A phenylalanine on a helix, with proline-rich loops nearby, marks the site we are studying on a YybH family protein from Williamsia. Our binder is a nanobody.

Target: MTVTDHTAAVLDVHELHHRWEAAFNAGDIDAMMAMYTDDAVIVPGPGAPEVRGTDAIRQALVDFVALGGTIHGTDRFWLVAGDLALGSGAHQMTGAHAPDGTPIDLHGITCEIAVRGDDGAWRFLIDHPFGGSDQG

Starting binder: QVQLVESGGGLVQAGGSLRLSCAASGFTSFVLVMAWYRQAPGKEREWVAAIILLSGETKYADSVKGRFTISRDNAKNTVYLQMNSLKPEDTAVYYCYVFGGTEYWGQGTQVTVSA

Here is the predicted structure of the unmutated complex.
Amino acid sequence: MTVTDHTAAVLDVHELHHRWEAAFNAGDIDAMMAMYTDDAVIVPGPGAPEVRGTDAIRQALVDFVALGGTIHGTDRFWLVAGDLALGSGAHQMTGAHAPDGTPIDLHGITCEIAVRGDDGAWRFLIDHPFGGSDQG
Amino acid sequence: QVQLVESGGGLVQAGGSLRLSCAASGFTSFVLVMAWYRQAPGKEREWVAAIILLSGETKYADSVKGRFTISRDNAKNTVYLQMNSLKPEDTAVYYCYVFGGTEYWGQGTQVTVSA
């Protein structure tokens, strides 16, 4: 078994995207959920409704992992002000498919707000994986 | 509740055209794929065309390329299948397929192309 960083608390916000990617690519839903605040909001696709609350966010992540793809990305920036950070990254998912076998090509530019909790860990409060993308 | 509303099927002469519609509503998850399948009598259901809603990419079965066009309504989870230069071999029940969190299938609409 390889020891991976995706299971540990994120103490440096600049690692948040990589830790999330590692957890996603390992299919580790619990590790991904630990990177969100209890009151977090995700917008899972362009024009998609907001998803709020731990149960709904977990289901969205399960659905995304079930596509079978691998996410790769690079940070564009993190801007830190105290316990708040504004972040953006460029990402794509390869190898994903619908259950009928239709291949799915996903790519985007994220827009996120992360917060540092009392435990020193950074977590997403707002996660908009396509918030920086041109969406029409 | 998730609803799929199909329309546009019918009887048409060879060389004619039809436009199928499939409107999907009630989804709480992001709709990722919409597609059309068809099933002729005594045949297995076959894929016809798909649109990946995030990217807008379209895909077609070889048997319909150049004759069929899948498109979407920018404002809604609605897709269309424009079927031109129809042949008797296109006669089938056409099914809407939607993937968003899980799979959904329409009830099907009959397309009959007469010689």

Structures and outcomes alike are computed, not measured, with each effect drawn from comparing predicted interfaces. Numbering runs sequentially along each chain, following no antibody scheme. Each design alters the current lead, initially the starting binder, and its changes are kept only if it takes the lead.

Problem. We try S29->D and L32->E in CDR1. S29 has no lasting contact, while L32 rests against target L67 and I104. Is this variant predicted to bind more tightly?

Solution. No, less tightly. It finds no reliable placement, perhaps because a charge suits those greasy neighbours poorly.

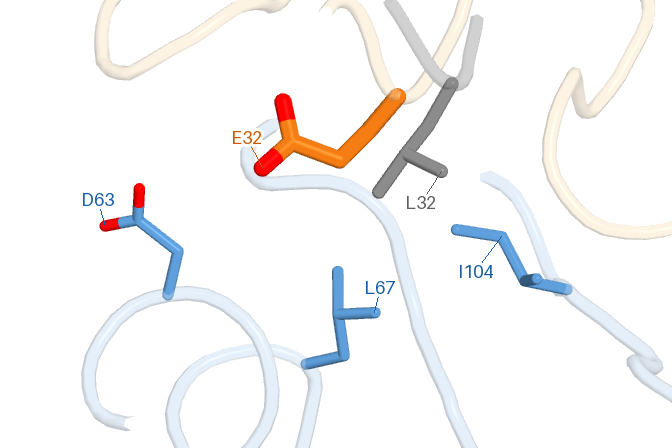
L32->E near target D63, L67 and I104, with the old side chain gray, the new one orange and target residues blue. In every panel, a dashed line is a polar contact in that particular model; the discussion ignores those that don't recur across predictions.

Problem. Take S29->R with CDR3 changes Y97->R and E103->Y. S29 is free, Y97 lies against target D100, and E103 against target P99. Does this hurt predicted binding?

Solution. Yes, it hurts, and the pose becomes uncertain. Arginine might pair with aspartate, but we see no evidence of that here.

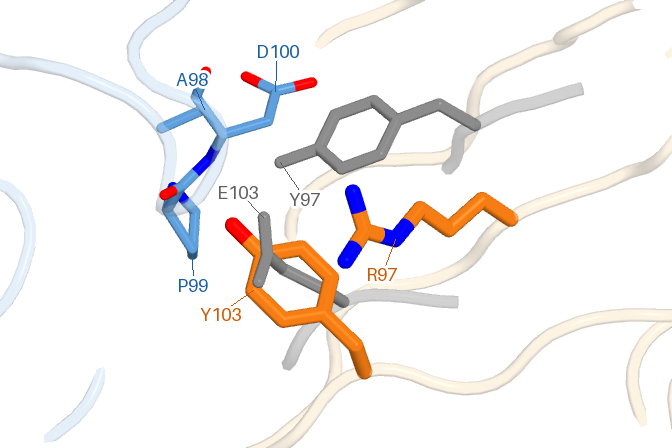
E103->Y and Y97->R near target A98, P99 and D100.

Problem. CDR2's I52 touches target I104, and CDR3's F99 meets target L67, A98 and P99. With I52->L and F99->M, would you expect a stronger or weaker binder?

Solution. Weaker, with no dependable pose. Both replacements remain hydrophobic, so shape may matter too.

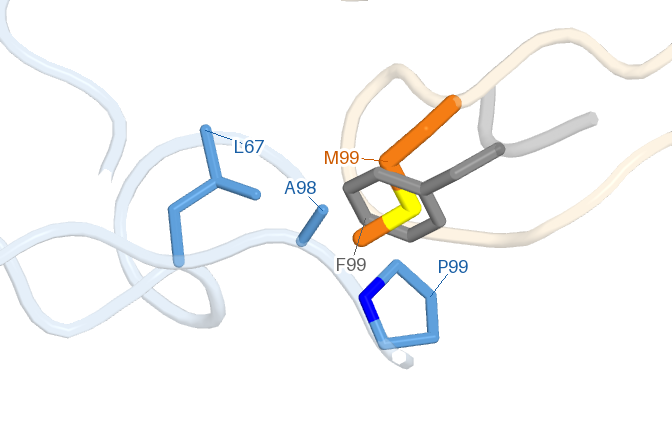
F99->M near target L67, A98 and P99.

Problem. In CDR2, L54 sits against target P46, L106 and F130, and K59 against target P103. Do L54->I and K59->G tighten modelled binding?

Solution. No, they loosen it, leaving the placement unresolved. Different branching or the lost lysine side chain could be responsible.

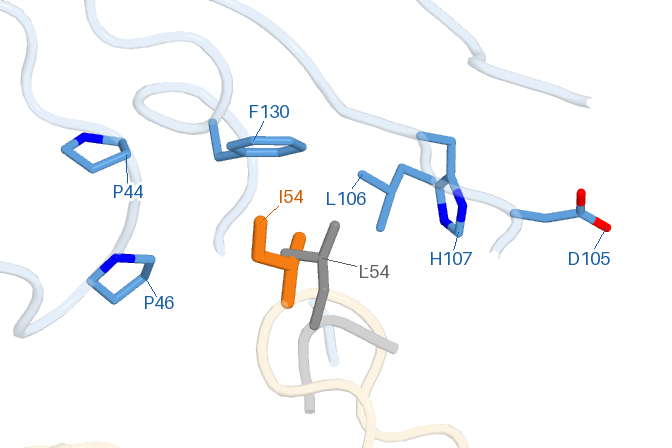
L54->I near target P44, P46, L106 and F130.

Problem. Do L54->M, at that same hydrophobic patch, and E103->L, beside target P99, hurt predicted binding?

Solution. Yes. No convincing pose emerges, so contacts cannot tell us which change is costly.

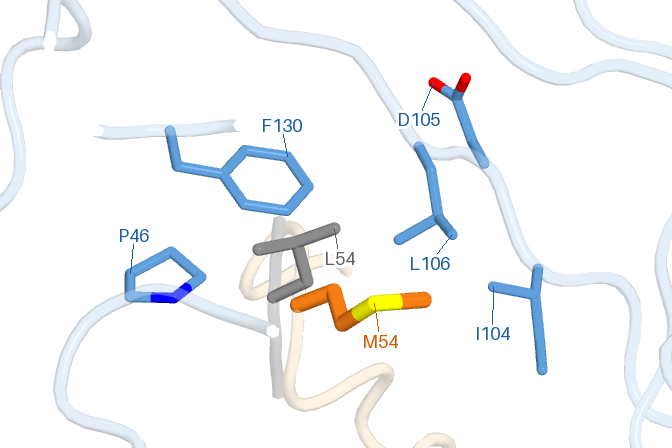
L54->M, laid onto the earlier pose, near target P46, L106 and F130.

Problem. Now combine L54->E, Y97->H and E103->R, whose old side chains meet the target's hydrophobic patch, D100 and P99 respectively. Is the predicted binder stronger or weaker?

Solution. Weaker, and its position is in doubt. Burying glutamate among nonpolar residues is one plausible cost.

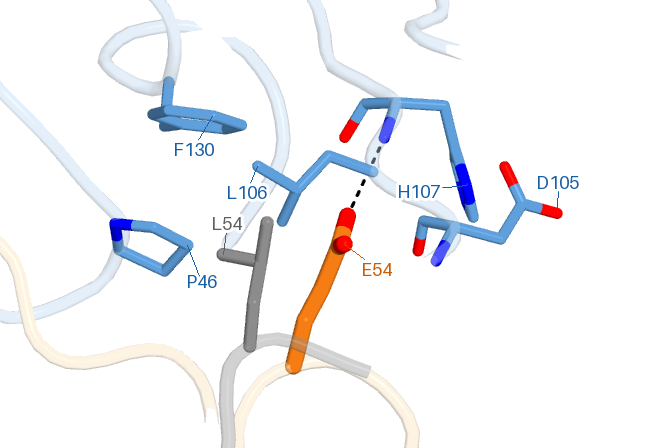
L54->E near target P46, L106 and F130.

Problem. CDR2's S55 grazes target D105, and E103 leans on target P99. With S55->L and E103->Y, should we expect tighter binding?

Solution. No, looser, and there is no trustworthy pose to explain why. The starting binder still leads.

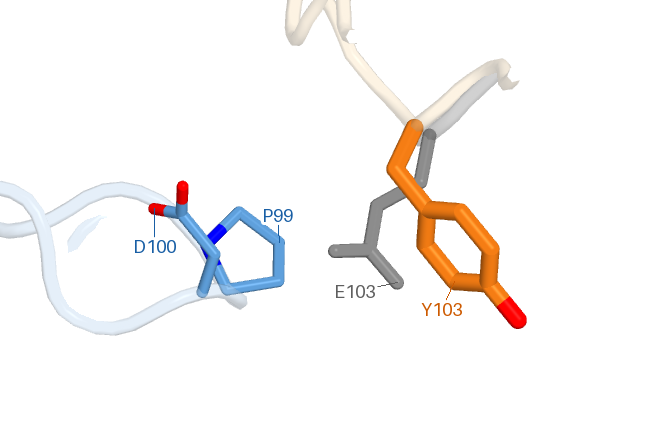
E103->Y, laid onto the earlier pose, near target P99 and D100.

Problem. Consider V31->I and L32->F in CDR1. V31 makes no steady contact, and L32 meets target L67 and I104. Does this hurt predicted binding?

Solution. No, it helps greatly, and this becomes the current lead. F32 lies against target D63, F64 and L67, while I31 stays uninvolved. Binder L54 gains target F64 but leaves P46, and binder K59 leaves target P103. The ring probably covers the helix better, though neither change is tested alone.

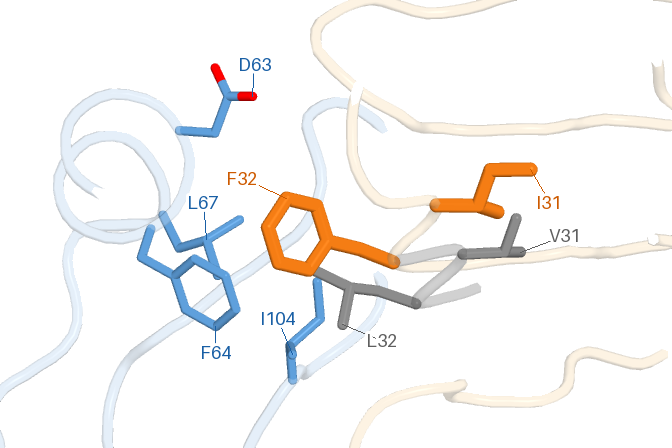
L32->F and V31->I near target D63, F64, L67 and I104.

Problem. S55 skims target D105, and CDR3's G101 skims target D63. Would S55->Q with G101->R give a stronger or weaker binder in the prediction?

Solution. Far weaker, with no settled pose. Arginine may need room that glycine does not, despite the attractive charge nearby.

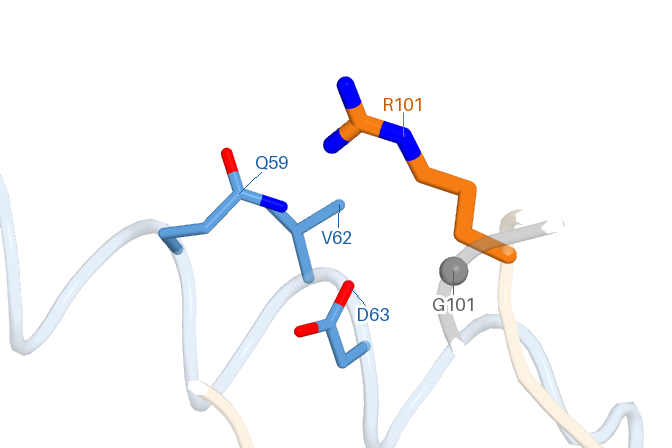
G101->R near target Q59, V62 and D63.

Problem. Try S29->G, L53->P and S55->Q. In the current lead, S29 hydrogen-bonds to target D63, while CDR2's L53 and S55 brush target P46 and D105 respectively. Is predicted binding tighter?

Solution. Yes, and this design takes the lead. The pose shifts: Q55 reaches target L106 and H107, hydrogen-bonding to the histidine's side chain and backbone. G29 grazes target P44 and V51, and P53 makes no lasting contact. Binder F30 gains target A60, while binder L54 loses target F64. Glutamine's reach plausibly helps, perhaps supported by reshaped loops.

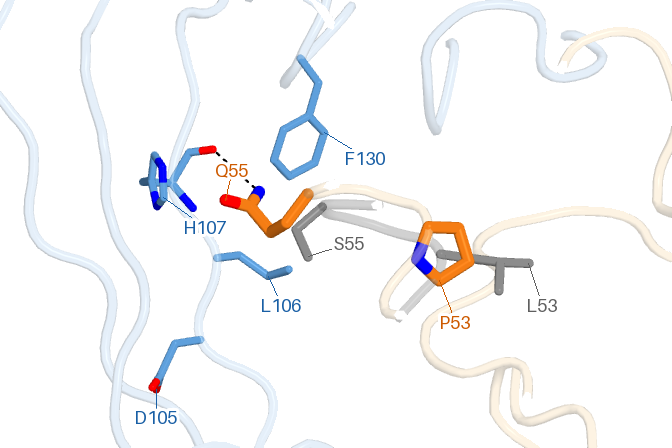
S55->Q and L53->P near target D105, L106, H107 and F130.

Problem. G29 only brushes target P44 and V51, and P53 has no steady partner. Do G29->S and P53->G hurt computed binding?

Solution. Yes, badly. S29 meets target A60 and regains its hydrogen bond to D63, G53 grazes target I104, and binder N74 bonds to target P46's backbone. But Q55 loses target L106 and the H107 backbone bond. Residues with little contact may therefore matter by positioning others.

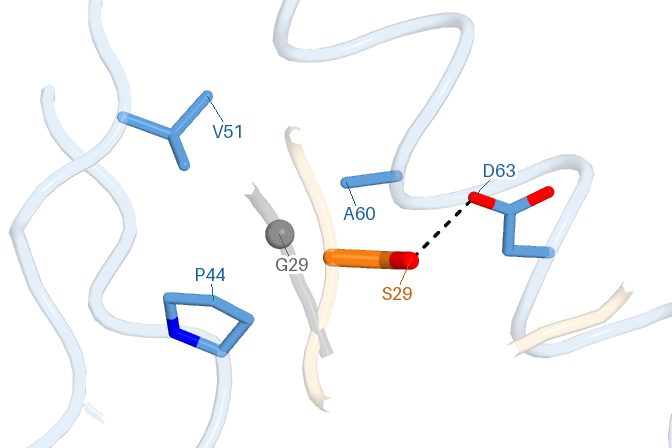
G29->S near target P44, V51, A60 and D63.

Problem. F32 covers target D63, F64 and L67, and CDR3's G100 just reaches target D63. With F32->L and G100->R, do you predict stronger or weaker binding?

Solution. Much weaker, with the placement uncertain. Losing the ring and crowding the glycine position are both possible causes.

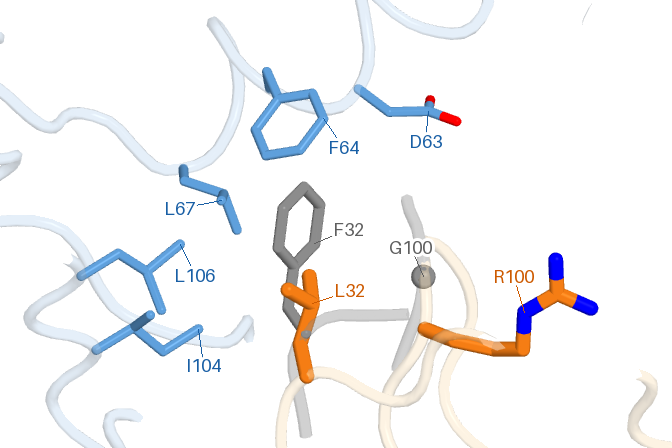
F32->L and G100->R near target D63, F64, L67, I104 and L106.

Problem. CDR1's F30 touches target P44, A60, F64 and P129, while F99 touches target L67, A98 and P99. Do F30->L and F99->V tighten predicted binding?

Solution. No, they loosen it. L30 keeps target P44 and A60, and V99 only P99. Binder Y97 gains a bond to target D100's backbone, but L54 loses target F130 and Q55 its bond to target H107's side chain. Reduced coverage of the helix may explain the decline.

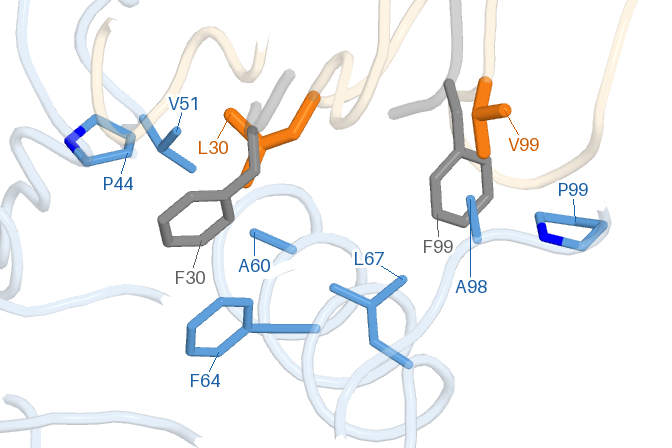
F30->L and F99->V near target P44, A60, F64, L67, A98 and P99.

Problem. Combine G29->S, F32->L and P53->G. G29 grazes target P44 and V51, F32 covers the target helix, and P53 is free. Does modelled binding suffer?

Solution. Yes, severely, and no reliable pose remains. The changes at 29 and 53 already fare poorly together, so we cannot single out F32->L.

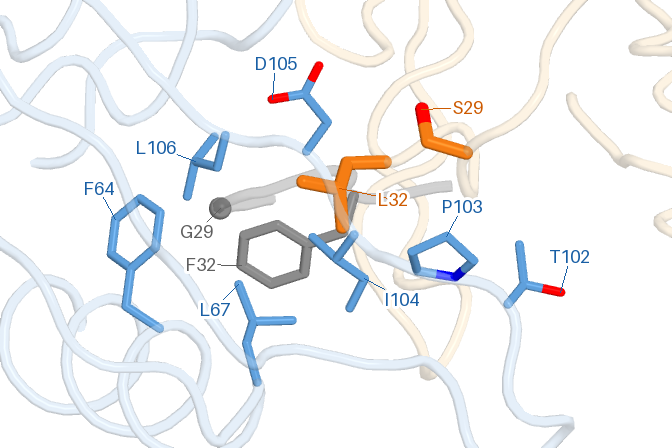
F32->L and G29->S near target F64, L67, I104 and L106.

Problem. Next come F32->Y, I52->T and L54->Y. F32 lies on the target helix, I52 on target I104, and L54 on target L106 and F130. Is the predicted binder stronger or weaker?

Solution. Far weaker. Y32 meets target F64, L67, I104 and L106, while Y54 meets target P46, F130 and G136 and hydrogen-bonds to S133. T52 merely grazes target P103. Binder F30 trades target A60 and F64 for L106, and Q55 no longer lies against target H107. The new contacts apparently fail to repay the disturbed fit.

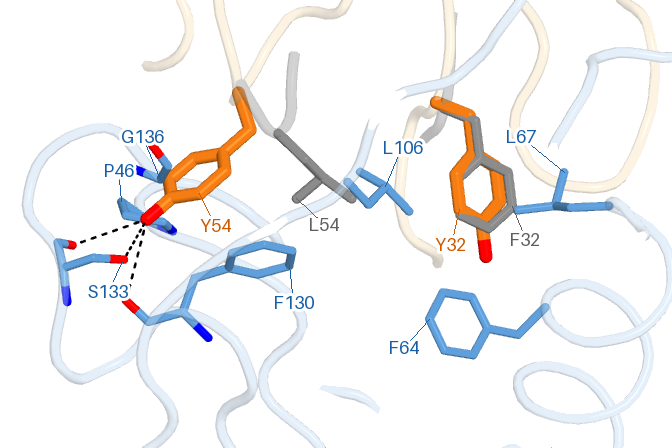
L54->Y and F32->Y near target P46, F64, L67, L106, F130 and S133.

Problem. F30 sits among target P44, A60, F64 and P129, and G100 brushes target D63. With F30->W and G100->K, is binding expected to be tighter?

Solution. No, less tight. W30 exchanges target P129 for I42 and hydrogen-bonds to P44's backbone, and K100 forms a salt bridge with target D63. These favourable-looking contacts do not explain the result.

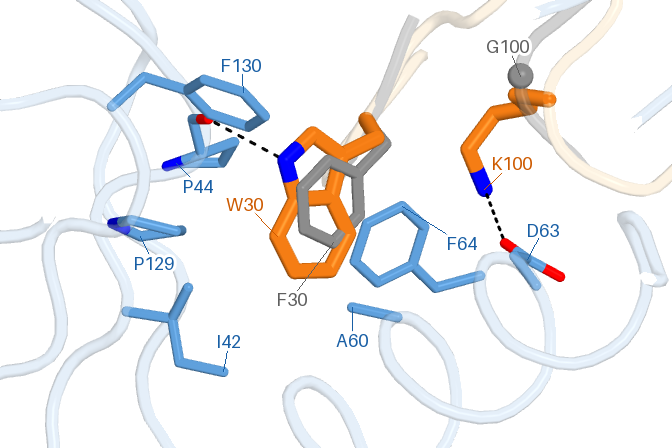
F30->W and G100->K near target I42, P44, A60, D63, F64 and P129.

Problem. Take F30->T and V33->Y in CDR1. F30 has those same partners, and V33 rests on target T102 and I104. Does this hurt predicted binding?

Solution. No, it helps, giving a new lead. T30 retains target P44 and F64. Y33 lies along target A98, D100 and T102, hydrogen-bonding to D100 and T102. Binder L54 regains target F64, and K59 meets target T102. Tyrosine's ring and hydroxyl plausibly suit this partly polar loop, though the two changes share the credit.

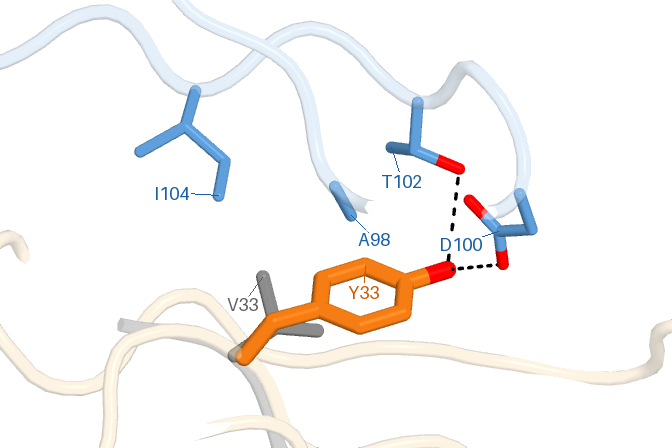
V33->Y near target A98, D100, T102 and I104.

This design is the best overall, with a confidently modelled interface and far better predicted binding than the start. It carries S29->G, F30->T, V31->I, L32->F, V33->Y, L53->P and S55->Q.

Final binder: QVQLVESGGGLVQAGGSLRLSCAASGFTGTIFYMAWYRQAPGKEREWVAAIIPLQGETKYADSVKGRFTISRDNAKNTVYLQMNSLKPEDTAVYYCYVFGGTEYWGQGTQVTVSA

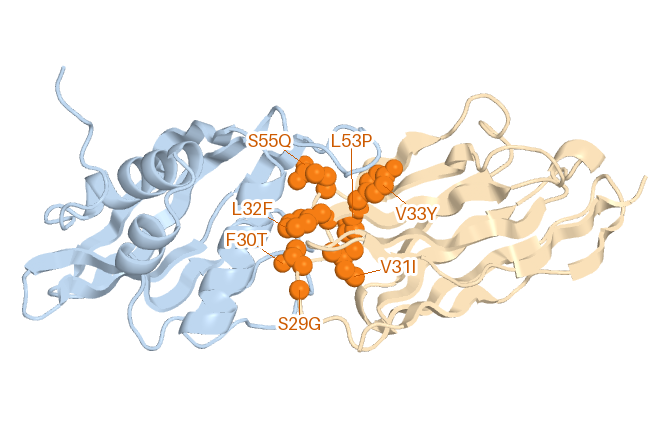
The final complex, with the target pale blue, the binder pale orange and side chains that differ from the start as orange spheres.

What, then, does this target want? The predictions favor a hydrophobic centre: binder F32 and F99 over the target helix around F64 and L67, I52 against target I104, and L54 against target F64, L106 and F130. Around it they favor hydrogen-bonding side chains, with binder Y33 and Y37 at target D100, K59 at target P103's backbone, and Q55 at target H107. A small threonine serves at binder position 30, and G29 with P53 seems to support the pose.

Since every design combines changes, the warnings are tentative. The predictions disfavor acidic residues at binder positions 32 and 54, long basic residues replacing G100 or G101, and smaller side chains at 32, 52 or 99. Nor do they reliably reward an added hydrogen bond or salt bridge, so always check what the rest of the interface gives up for it.